# Side-chain swaps in a minibinder against UPF0301 protein DRQ39_01985

The target is the bacterial UPF0301 protein DRQ39_01985.

Target sequence: MAISLKNHFLIAMPSLNDTFFYHSVIYLCEHDDEGAMGLIINRPTQIMLDELLAHININCDSAPPKTTPILFGGPVQKSQGLVLHDSAGNWNSSKQISDHIFLTTSTDILKTIGTDEGPKHTLVALGYAGWGAGQLEQEIADNSWLTVAANDDILFHTPSKQRWQAAATLLGIDINLISDMVGHA

Starting binder: SNSSRLQREIEENAEDFLEVALEEAAKRGVSPDAMVRRFAERFREQGFHKLAEALLRAYFDNR

Predicted complex (target, then binder):
Amino acid sequence: MAISLKNHFLIAMPSLNDTFFYHSVIYLCEHDDEGAMGLIINRPTQIMLDELLAHININCDSAPPKTTPILFGGPVQKSQGLVLHDSAGNWNSSKQISDHIFLTTSTDILKTIGTDEGPKHTLVALGYAGWGAGQLEQEIADNSWLTVAANDDILFHTPSKQRWQAAATLLGIDINLISDMVGHA
Amino acid sequence: SNSSRLQREIEENAEDFLEVALEEAAKRGVSPDAMVRRFAERFREQGFHKLAEALLRAYFDNR
């Protein structure tokens, strides 16, 4: 059984033939024997989050404008909305990825963004990247991706244009020391 | 040739990561030599031995 890379960043090598993934960083939401699914987190679109929220929320005057672009999450189902966030709320299509990270694909979460009932931090994307069975593992073996454990600050507190560099800096951190705080390697 | 093309791509990747390593070293106030070696070790841990060698060459051969 392959080790799952769920809740990891994939850091694109420039040697990839796919120009959509040049210098991309992907947050991996699913990884198992049947394949993988992730979101490109450093490709902003022209659509701003506050524009989307204003369109959906008739009287949304309580939250400051969020001038954060909606991201291009990948080439699969380019009109599919996906929200990474930090709340264990009751949305219609929600999945827990890690202790602190959730993925919601139903639109009911959008009306809660910026409210007390909604998540504190969100990342909104259109479309996703997909891999079939064994495909991601082969691409890693072919030197297409470096991997690092995901970091909440990069997802929610780092501007999208800085996320590739921020994820790459994690290569300089001894993750064994961090994860092994009570022991020695 | 495919071998020459692959080697150039590895060296271009190494230059991108060298920039990251040097900027992070400066930001944290640590030795660039140490940071570059840490990146190379991480590459080796993930099986990217040619990339690790290219990173070390990009940094140390230009000093």

Every structure and outcome here comes from computationally predicting and rating the complex, not from measurement.

## D to E at position 16, F to Y at position 17

Binder D16 grazes target P14, while binder F17 sits against target M13, L146, W164 and L171. With these swaps applied, predicted binding is greatly reduced from the start. No reliable pose emerges. A hydroxyl may be costly in that hydrophobic patch, but neither swap is tested alone.

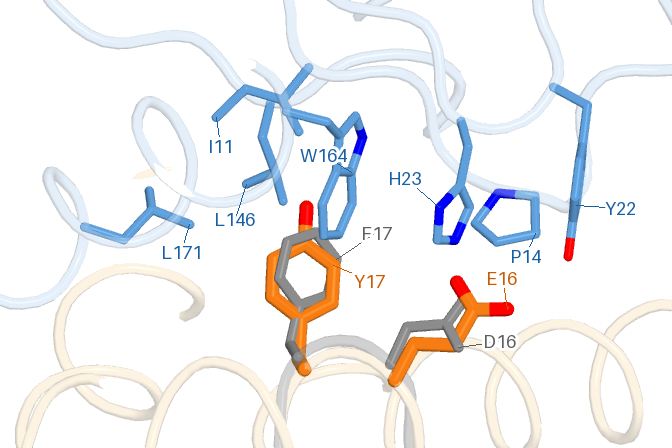
F to Y at position 17 and D to E at position 16, laid onto the earlier pose, with old side chains gray, new ones orange and target residues, including P14, L146, W164 and L171, blue. Throughout, dashed lines are the polar contacts of just the one model drawn; some don't hold up in repeat predictions, and the text doesn't count them.

## R to K at position 38, F to W at position 43

Binder R38 hydrogen-bonds to the backbone of target G172, and binder F43 rests on target L146. This variant is a far weaker predicted hit than the best design so far. Its placement is uncertain; lysine's shorter reach or tryptophan's bulk could be responsible.

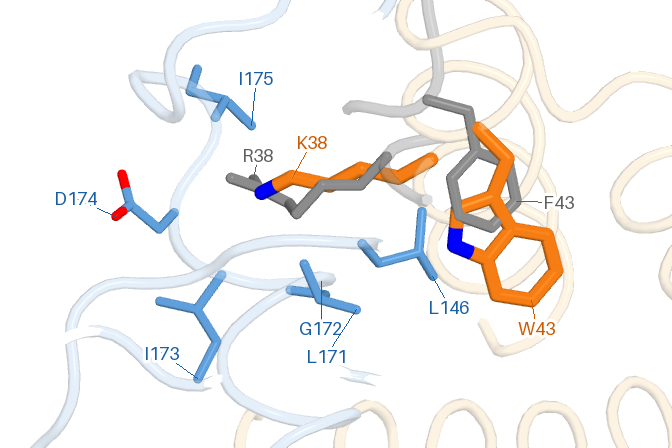
R to K at position 38 and F to W at position 43, near target L146, G172 and D174.

## R to F at position 28, R to L at position 42

Binder R28 brushes target G172 and I173. Binder R42 lies on target L171 and hydrogen-bonds to the target backbone at L170 and I173. Computed binding goes down with these swaps. There is no trustworthy pose, but losing polar side chains beside exposed backbone is a plausible cost.

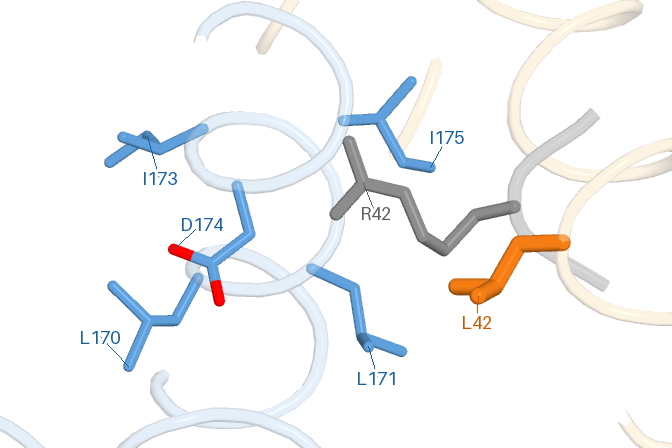
R to L at position 42, near target L170, L171 and I173.

## Q to H at position 46, F to W at position 48

Binder Q46 hydrogen-bonds to the backbone of target T147, and F48, in a binder loop, contacts target N143 and L146. In the prediction, this variant seems to bind less strongly than the best design so far. It does not dock convincingly, perhaps because one of the new rings fits poorly.

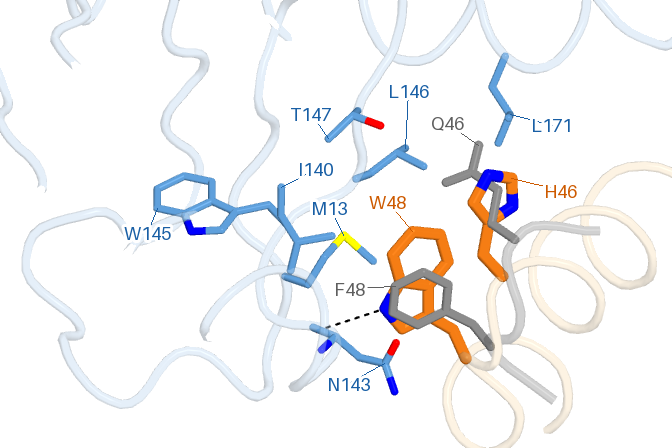
Q to H at position 46 and F to W at position 48, near target N143, L146 and T147.

## N to H at position 13, F to D at position 48

Binder N13, in the first helix, touches target M13 and P14; binder F48 covers target N143 and L146. These swaps lower predicted affinity. The pose is unresolved. Replacing a ring with a charge beside a target leucine may hurt, although the two effects cannot be separated.

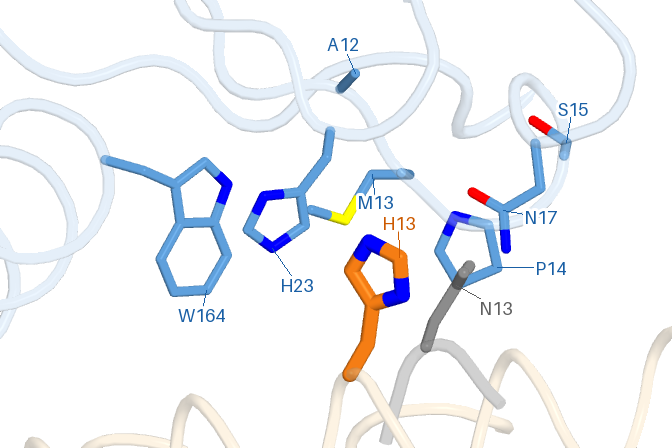
N to H at position 13, near target M13, P14 and S15.

## V to M at position 20

Binder V20, in the first helix, nestles against target W164, A168 and T169. If this swap is applied, binding is expected to go down. No dependable pose results, and methionine may simply be too long for a spot so close to the target helix. The starting binder remains the best design so far.

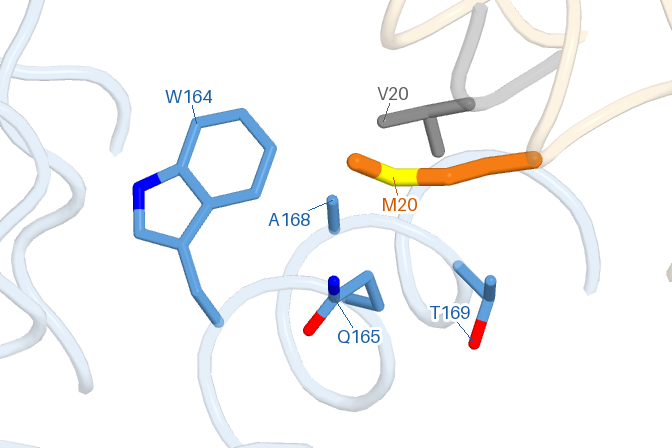
V to M at position 20, near target W164, A168 and T169.

## N to D at position 13, E to Q at position 23

Binder N13 meets target M13 and P14, and binder E23 hydrogen-bonds to target Q165. With both swaps applied, modelled binding is enhanced, and both carry forward.

Binder D13 keeps the old contacts and adds hydrogen bonds to the backbone and side chain of target S15, while binder Q23 retains the bond to target Q165. Elsewhere, binder M35 reaches target G172, and binder R38 forms a salt bridge with target D174. The carboxylate's new hydrogen bonds could explain the gain, but either swap may contribute.

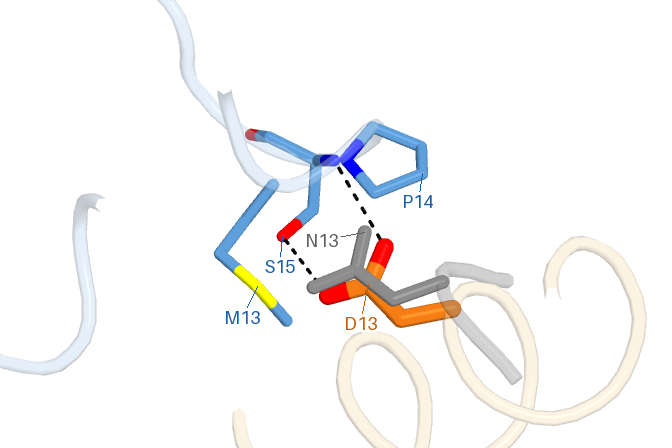
N to D at position 13, near target M13, P14 and S15.

## E to K at position 45, F to Y at position 48

Binder E45 has no consistent target contact, and binder F48 now touches target M13, N143, W145 and L146. This variant is predicted to be a comparable hit to the best design so far, and is not kept.

Binder K45 reaches target I175, and binder Y48 hydrogen-bonds to the target backbone at I140 and W145. The salt bridge from binder R38 disappears, however, so gains and losses may cancel.

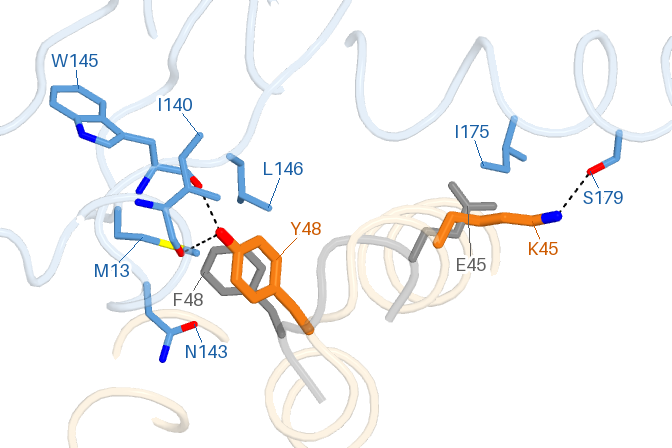
E to K at position 45 and F to Y at position 48, near target I140, W145 and I175.

## D to E at position 13, Q to R at position 46

Binder D13 hydrogen-bonds to target S15, as binder Q46 does to target T147. With these swaps, predicted binding goes down sharply. The complex has no well-defined arrangement. Both replacements are longer, so either might overshoot its hydrogen-bond partner.

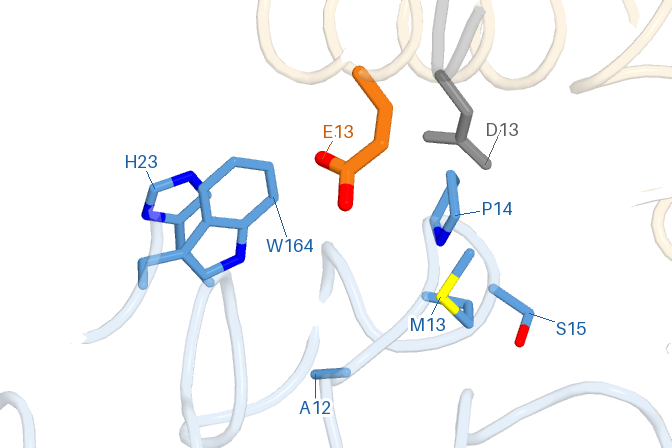
D to E at position 13, near target M13, P14 and S15.

## R to I at position 38

Binder R38, in the second helix, leans on target G172 and pairs with the charge of target D174. The modelled variant seems to bind less strongly than the best design so far.

Binder I38 contacts target G172 and I178 but cannot form a salt bridge, and binder M35 loses touch with target G172. A long, positive side chain probably suits this acidic neighbor better. The bridge alone may not explain it, since its loss is tolerated in the variant carrying binder K45 and Y48.

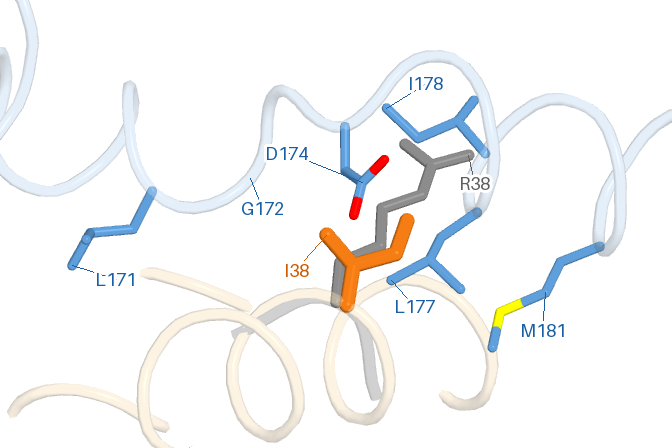
R to I at position 38, near target G172, D174 and I178.

## F to L at position 43

Binder F43, in the second helix, presses against target L146. This swap lowers computed affinity by a large margin. No credible pose remains. Leucine is also hydrophobic, which suggests that the phenyl ring's size and shape matter here.

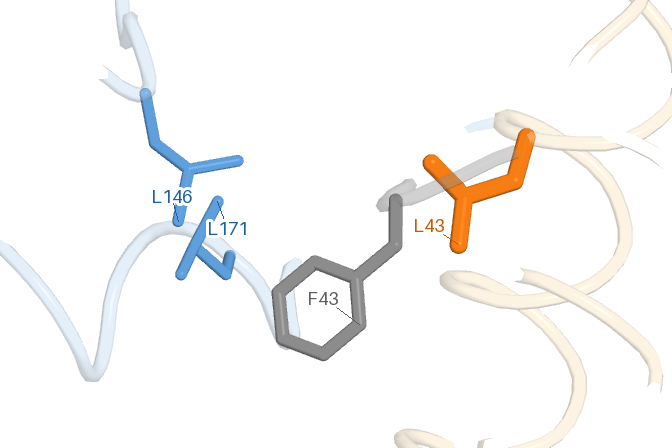
F to L at position 43, laid onto the earlier pose near target L146 and L171.

## V to L at position 20, R to Y at position 42

Binder V20 contacts target A168 and T169, and binder R42 lies along target L171. If these swaps are applied, binding is expected to fall steeply. The new contacts cannot be read reliably. Crowding at binder position 20 would agree with the methionine result, though the tyrosine may also interfere.

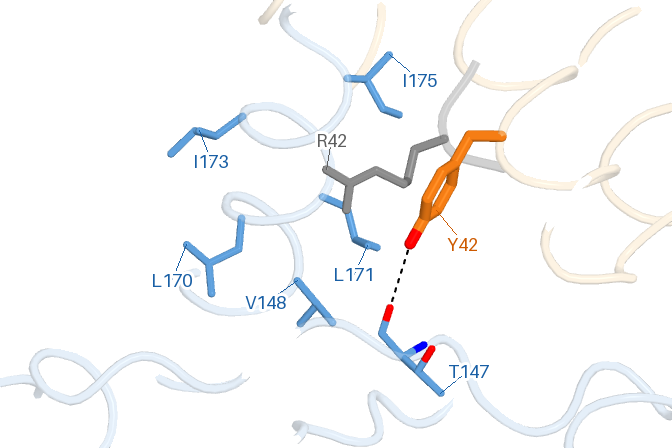
R to Y at position 42, near target L170, L171 and I175.

## Q to E at position 7, D to H at position 13

Binder Q7 makes no lasting target contact. Binder D13 touches target M13 and P14 and hydrogen-bonds to target S15. With these swaps applied, predicted binding is greatly enhanced, and this variant becomes the best design so far.

Binder E7 also lacks a steady partner, and binder H13 touches only target P14. Binder L6 and I10 now join it on that proline, which binder D16 and F17 leave. Binder D16 meets target W164 instead, and binder E9 loses target S15. The first helix may be seated better, but the contacts do not clearly explain so large a gain or show which swap causes it. Histidine's earlier poor showing may reflect the aspartate then at binder position 48.

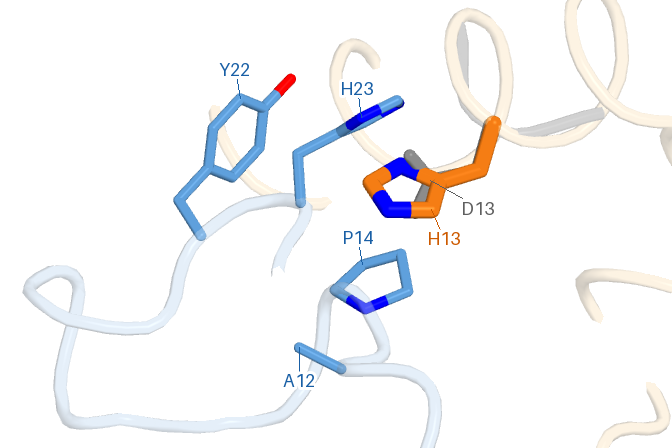
D to H at position 13, with the old binder laid onto the new pose near target P14, Y22 and H23.

## D to I at position 16

Binder D16 sits against target W164. The isoleucine variant is a far weaker predicted hit than the best design so far.

Binder I16 still touches target W164, while binder R38 trades its contact with target G172 for a salt bridge to target D174. These contacts leave the drop unexplained; a branched, nonpolar side chain may be ill suited to this spot.

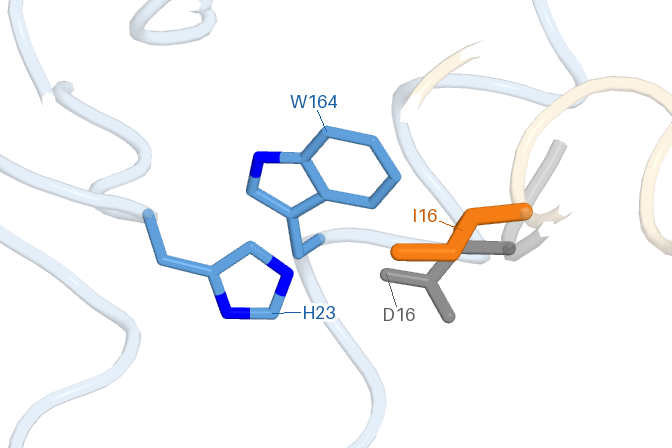
D to I at position 16, near target H23 and W164.

## R to K at position 42

Binder R42 contacts target L171 and I175 and hydrogen-bonds to the former's backbone. With this swap, computed binding goes up, and the lysine is kept.

Binder K42 retains only the packing against target L171. Binder R28 gains a hydrogen bond to the backbone of target I173, binder M35 meets target I175, and binder R38 leaves target G172 to bridge with target D174. The slimmer lysine may let its neighbors settle while preserving the positive charge.

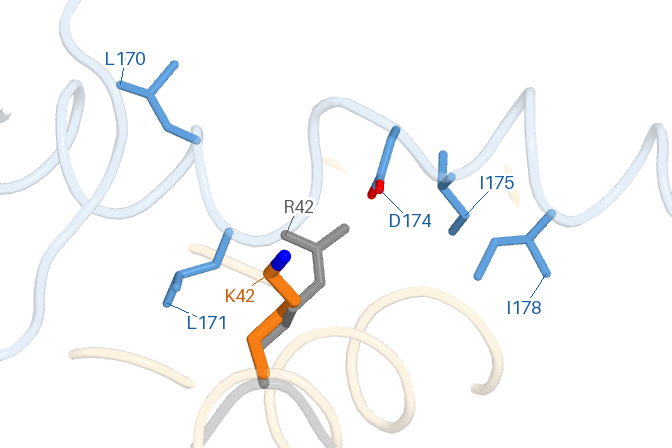
R to K at position 42, near target L171, D174 and I175.

## The final design and what the predictions favor

The best design overall carries Q to E at position 7, N to H at position 13, E to Q at position 23 and R to K at position 42. Its interface is confidently modelled, and its predicted binding is far stronger than the start's.

Final binder: SNSSRLEREIEEHAEDFLEVALQEAAKRGVSPDAMVRRFAEKFREQGFHKLAEALLRAYFDNR

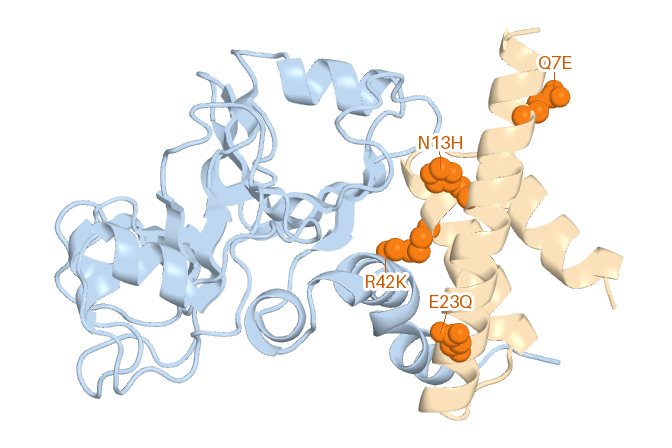
The whole final complex, with the target pale blue, the binder pale orange and side chains that differ from the start as orange spheres.

The predictions favor an aromatic core of binder F17, F39, F43 and F48 over the hydrophobic patch around target L146 and L171. Tyrosine appears tolerable at binder position 48. In the binder's first helix, they favor L6, I10 and H13 around target P14, aspartate at position 16 beside target W164, and a compact valine at position 20 against target A168 and T169.

Around that core, they favor polar side chains with suitable reach: binder R28 for the backbone of target G172 and I173, binder R38 for target D174, binder K42 along target L171, and binder Q46 for target T147.

Single swaps argue against isoleucine at binder positions 16 and 38, methionine at 20 and leucine at 43. Paired swaps cast less certain doubt on tyrosine at binder position 17, leucine or tyrosine at 42, tryptophan at 43 or 48, histidine or arginine at 46, and aspartate at 48.